# A nanobody against a DUF4890 domain-containing protein

The target is a DUF4890 domain-containing protein from Bacteroidota.

Target sequence: MSLFSKFLGGNKSGGSGADKASAFILALKNDLGLDSQQQAGVEAALRSFFEDRKAAKQARDKAKVQAEKREFQDEIMSILNPEQQQKFRDKFQVYRELLKGK

Starting nanobody, numbered sequentially along the chain: QVQLVESGGSLVQPGGSLRLSCAASGRTRSLLAMGWFRQAPGKEREFVAAINWDGSSTNYADSAKGRFTLSRDNTKNTVYLQMNSLKPDDTAVYYCAAAYLYYPMLNVEEVKYWGQGTQVTVSS

All structures and outcomes described here are model predictions, untested by experiment.

## Candidate 1: Y102P

Y102, in the binder's CDR3 loop, only grazes target Q37. For the Y102P variant, the predicted binding affinity declines relative to the starting design, which remains the current lead. No reliable bound arrangement emerges. So slight a contact hardly explains the loss; proline may instead distort the loop by restricting its backbone.

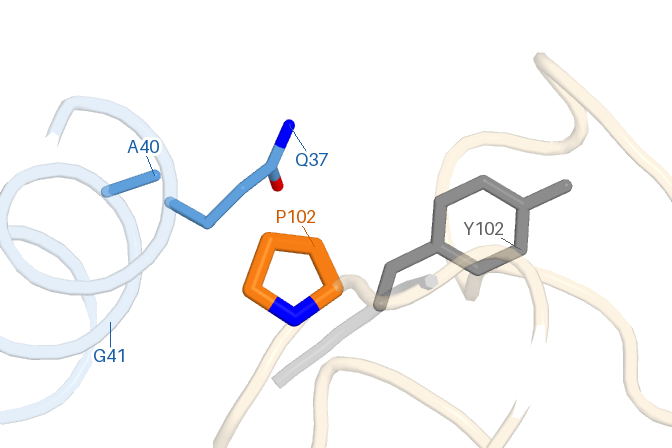
Y102P beside target Q37, A40 and G41, with the old side chain in gray, the new one in orange and target residues in blue. Throughout, dashed lines are the polar contacts of just the one model drawn; the text counts only contacts that most of the models share.

## Candidate 2: S30D

In the binder's CDR1, S30 forms a hydrogen bond with target E75. With S30D, the binder is predicted to hold the target less firmly, and its placement becomes uncertain. Aspartate replaces a hydrogen-bond donor with a negative charge, which E75 probably repels.

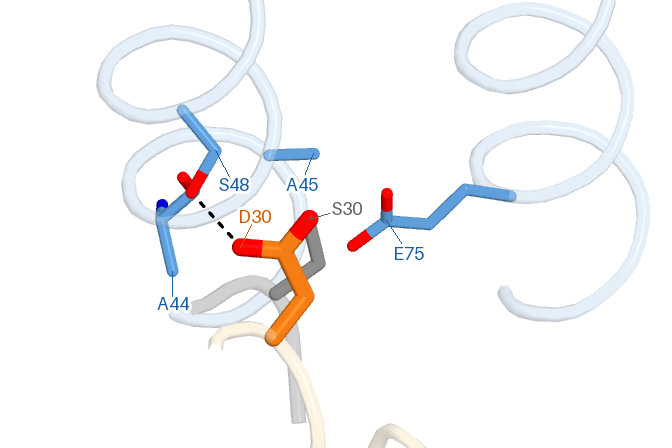
S30D with target A44, A45, S48 and E75.

## Candidate 3: L101A

L101 in CDR3 rests against target Q38 and I79. The L101A variant should, by prediction, bind less tightly than the current lead. Its docking is unresolved, but alanine is likely too short to supply leucine's nonpolar contact with I79.

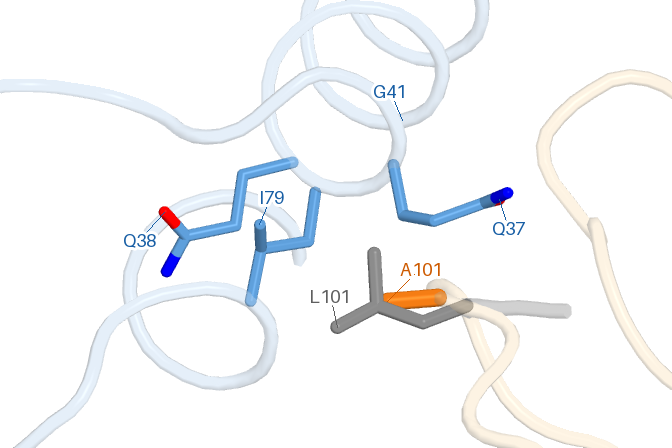
L101A with target Q37, Q38, G41 and I79.

## Candidate 4: R27S

R27 in CDR1 lies along target S48, E71 and E75 and forms salt bridges with D52, E68 and E75. On this prediction, R27S would make binding weaker. The complex is poorly defined, plausibly because serine has neither the length nor the charge to engage this acidic cluster.

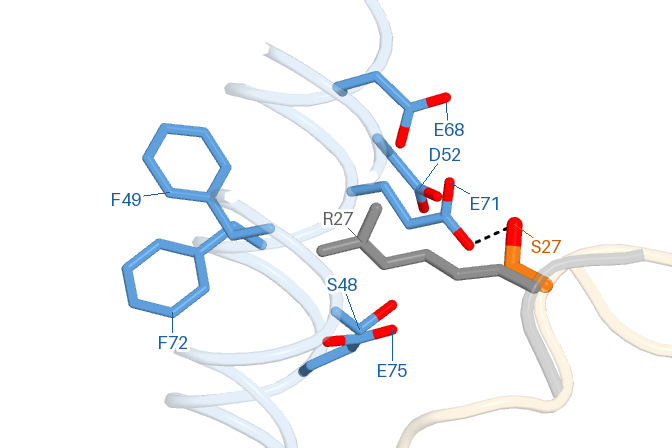
R27S amid target S48, D52, E68, E71 and E75.

## Candidate 5: R27I

Isoleucine now replaces the same binder arginine, the partner of target D52, E68 and E75. For the R27I variant, the computed affinity falls, and no dependable binding geometry appears. A branched hydrocarbon presumably leaves those carboxylates without a countercharge.

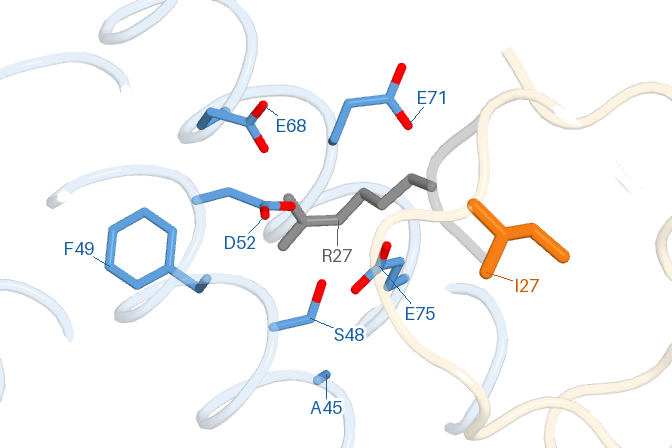
R27I, laid onto the earlier design's pose, with target S48, D52, E68, E71 and E75.

## Candidate 6: R27H

This change puts histidine where binder R27 reaches into the target's acidic cluster. With R27H, the modelled binder grips the target less firmly. Its contacts cannot be assigned with confidence. Histidine is shorter than arginine and mostly uncharged at neutral pH, so it probably cannot sustain the salt bridges.

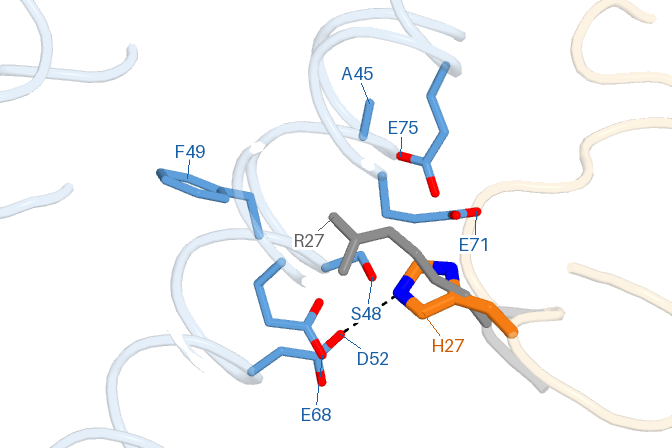
R27H near target S48, D52, E68, E71 and E75.

## Candidate 7: R27T

Threonine takes the place of binder R27, which pairs with target D52, E68 and E75. The R27T variant is expected to bind less tightly than the current lead. Again the binder finds no clear placement. Small polar, hydrophobic and aromatic replacements all fall short, suggesting that the site needs both reach and positive charge.

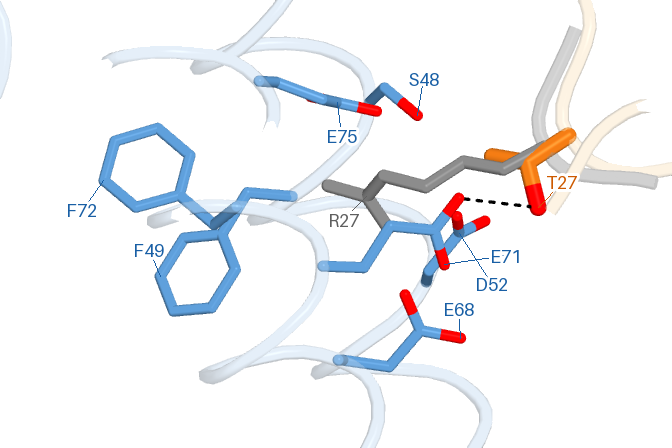
R27T with target S48, D52, E68, E71 and E75.

## Candidate 8: Y100F

Y100 in CDR3 sits against target E75 and S78, and phenylalanine removes only its hydroxyl. On this prediction, Y100F would weaken binding. The bound structure is uncertain, but the comparison suggests that a polar group on the ring matters beside these polar target residues.

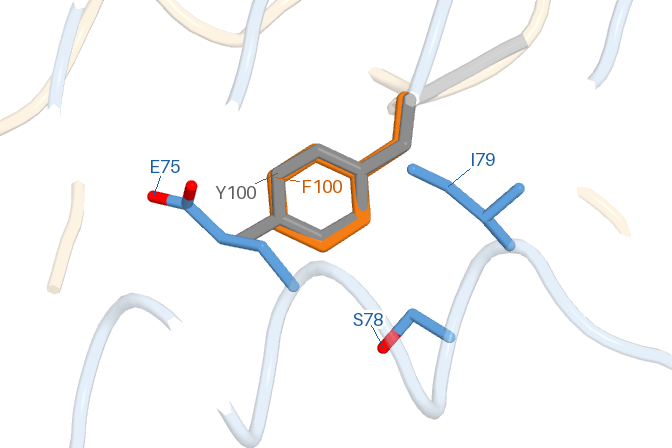
Y100F beside target E75, S78 and I79.

## Candidate 9: L32E

L32 in CDR1 covers A40 and G41 on a target helix. For the L32E variant, the predicted affinity drops, so the starting design is still the current lead. No convincing complex forms in the model. A carboxylate may be costly to shield from water against small residues that offer it no countercharge.

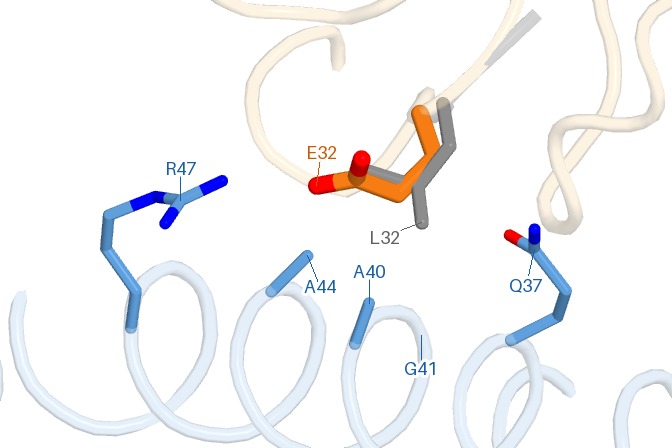
L32E with target Q37, A40, G41, A44 and R47.

## Candidate 10: L32Q

Glutamine replaces the same binder leucine over target A40 and G41. With L32Q, the binder is predicted to hold the target more firmly, and this candidate becomes the current lead.

Q32 keeps only the contact with G41. Elsewhere, binder R27 and S30 gain hydrogen bonds to target S48, and binder Y100 gains contact with target I79. The benefit may therefore come from better seating of the loops. Since glutamate has nearly the same shape, its charge is the likely reason that L32E fares differently.

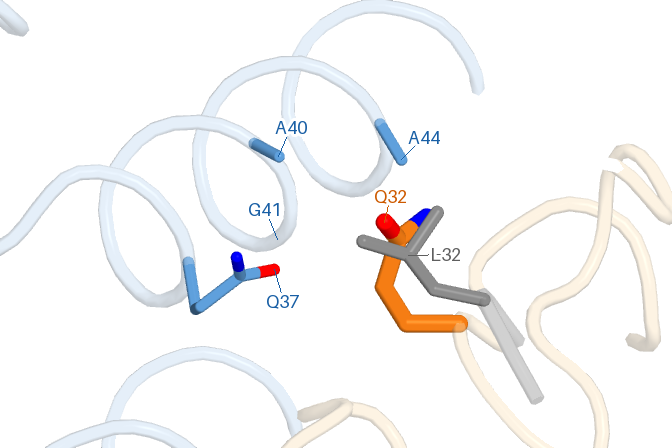
L32Q with target Q37, A40, G41 and A44.

## Candidate 11: K112N

In the current lead, which carries L32Q, K112 of CDR3 forms a salt bridge with target D74. The K112N variant is expected to bind far less tightly than that lead. It cannot be placed reliably on the target. Short, neutral asparagine cannot preserve the ion pair, which may help anchor this design.

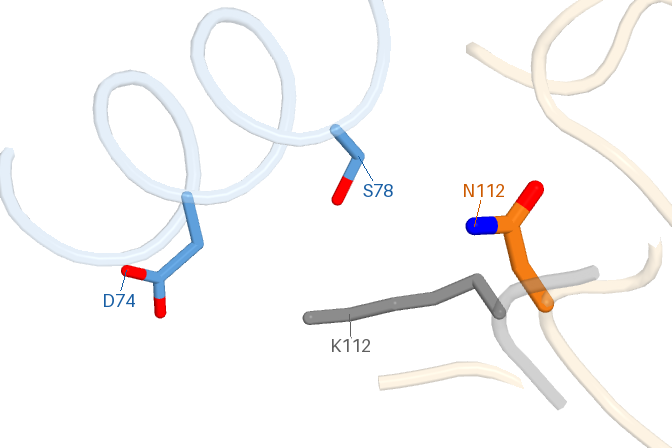
K112N beside target D74 and S78.

## Candidate 12: Y103G

Binder Y103 forms a hydrogen bond with target D35 and lies against D35 and Q37. On this prediction, Y103G would make binding weaker. G103 merely brushes Q37, and binder S30 loses its packing against target E75. Removing the ring and hydroxyl probably accounts for the decline, perhaps compounded by a more flexible CDR3.

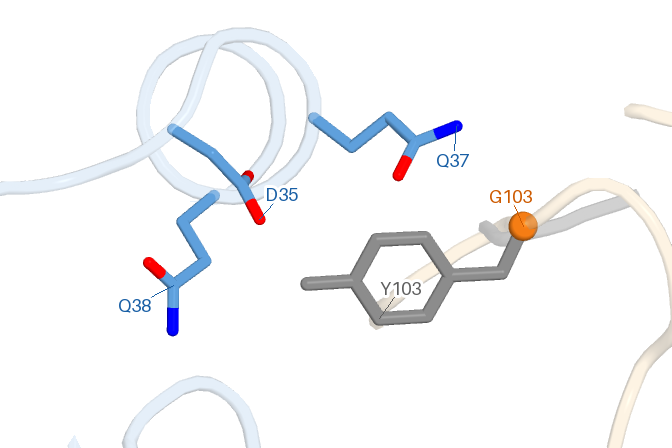
Y103G with target D35, Q37 and Q38.

## Candidate 13: Y102E

Glutamate replaces binder Y102, which makes only glancing contact with target Q37. For the Y102E variant, the computed affinity declines sharply, and no trustworthy bound structure results. Direct contacts do not explain this. Taken with Y102P, it hints that the tyrosine supports the shape of CDR3.

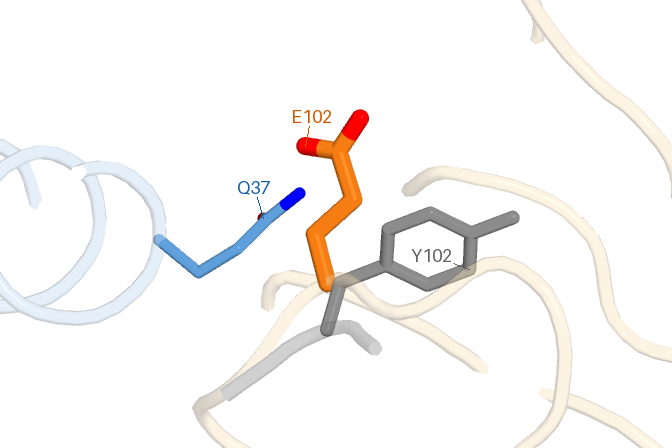
Y102E beside target Q37.

## Candidate 14: E110Q

E110 in the binder's CDR3 has no persistent contact with the target. With E110Q, the modelled binder holds the target more firmly, making L32Q+E110Q the current lead.

Q110 has no lasting target partner either, and binder S30 loses its packing against target E75, so the contacts leave the gain unexplained. One possibility is that removing a negative charge eases the approach to an acidic surface.

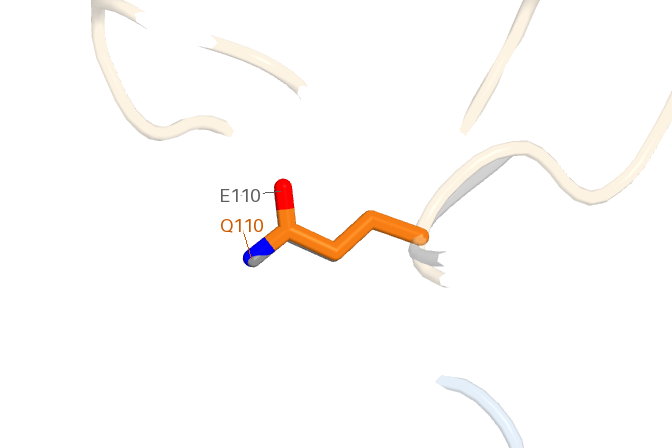
E110Q, with no target residue close enough to be drawn.

## Candidate 15: Y100H

In the current lead, binder Y100 rests on target E75 and I79. The Y100H variant should, by prediction, bind more tightly, and L32Q+Y100H+E110Q is carried forward.

H100 touches the same target residues. Binder R27 gains packing against target S48, while binder K112 loses its salt bridge to target D74, so that ion pair is apparently dispensable here. Unlike phenylalanine, histidine keeps a polar character, and its smaller ring may let the binder settle differently.

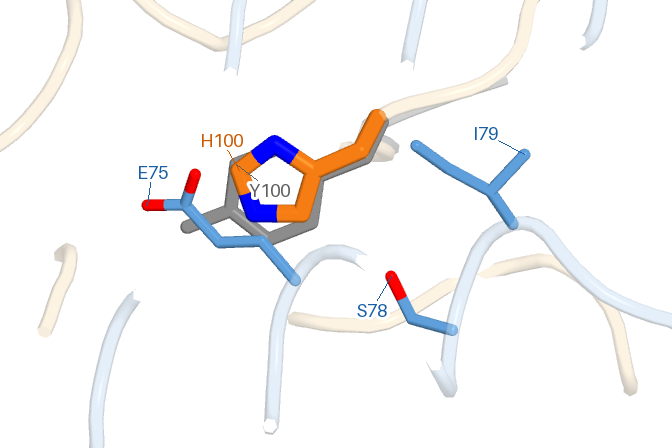
Y100H beside target E75, S78 and I79.

## Candidate 16: R29K

R29 in CDR1 forms salt bridges with target E51 and D52. On this prediction, R29K would leave binding about the same, and the current lead keeps its arginine. K29 makes the same salt bridges, although binder L101 loses contact with target I79. Positive charge on a long side chain seems to matter more here than the group that carries it.

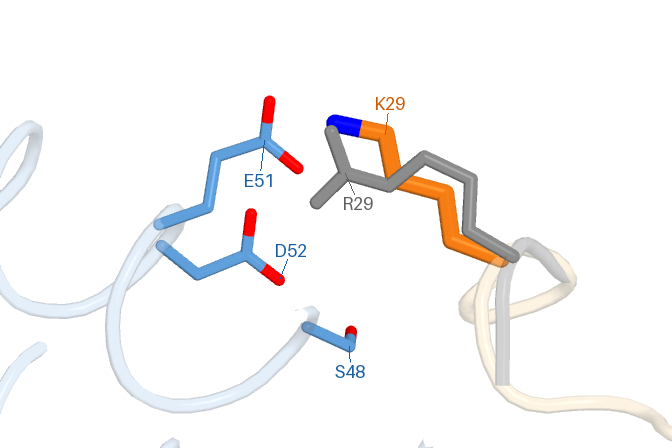
R29K with target S48, E51 and D52.

## Candidate 17: S30R

Arginine replaces binder S30, the hydrogen-bond partner of target E75. For the S30R variant, the predicted affinity falls steeply, and the current lead stands.

R30 forms a hydrogen bond with target S48, lies against S48 and E75, and makes salt bridges with D52, E68 and E75. These are already partners of binder R27, which loses its hydrogen bond to S48 and its packing against S48 and E75. The arginines probably compete for one site, so a residue rich in contacts can still harm the interface as a whole.

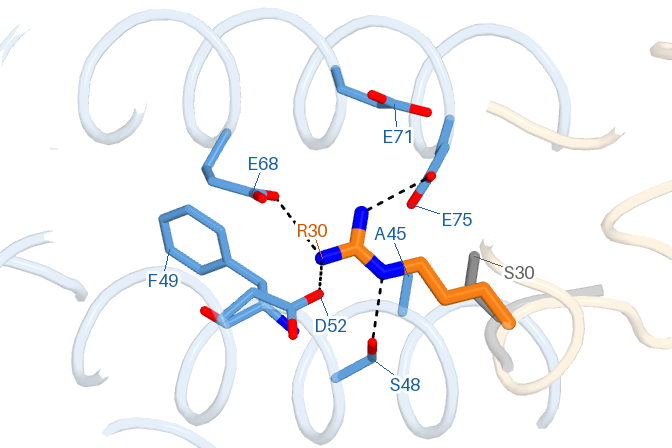
S30R amid target S48, D52, E68, E71 and E75.

## The final design

The best design is L32Q+Y100H+E110Q. It is predicted to bind far better than the starting nanobody, with moderate confidence in the modelled interface.

Final sequence: QVQLVESGGSLVQPGGSLRLSCAASGRTRSLQAMGWFRQAPGKEREFVAAINWDGSSTNYADSAKGRFTLSRDNTKNTVYLQMNSLKPDDTAVYYCAAAHLYYPMLNVEQVKYWGQGTQVTVSS

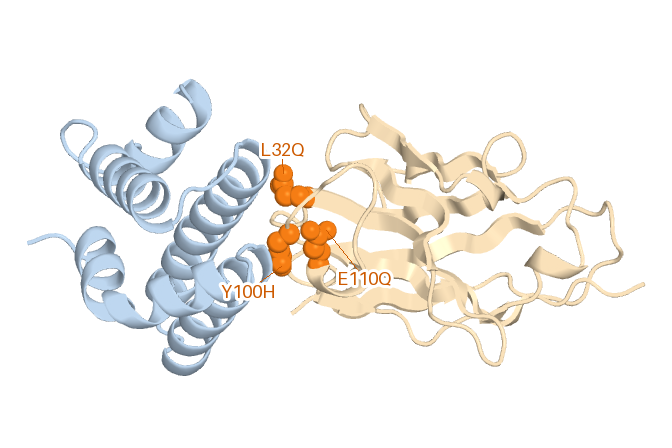
The whole final complex, with the target in pale blue, the binder in pale orange and the side chains changed by L32Q+Y100H+E110Q as orange spheres.

## What this target wants from a binder

The predictions favor well-placed positive charge against the target's acidic helices. In CDR1, binder R27 engages target D52, E68, E71 and E75, and no replacement tried matches it. Binder position 29 accepts arginine or lysine opposite target E51 and D52. Position 30 does best as a small, neutral hydrogen-bond donor to target E75, and position 32 as a neutral glutamine over target G41.

In CDR3, the predictions favor a polar ring at position 100, preferably histidine, against target E75 and I79. They also favor the bulk of binder L101 against target Q37, Q38 and I79, and binder Y103 against target D35 and Q37. Binder Y102 is worth keeping despite its scant contact, as is K112, which ends up against target S78. At binder position 110, glutamine is preferred to glutamate.

The changes to avoid, on these predictions, are acidic side chains at binder positions 30, 32 and 102, proline at 102, phenylalanine at 100, short replacements at 27, 101, 103 and 112, and an arginine at 30 that crowds the site R27 already fills.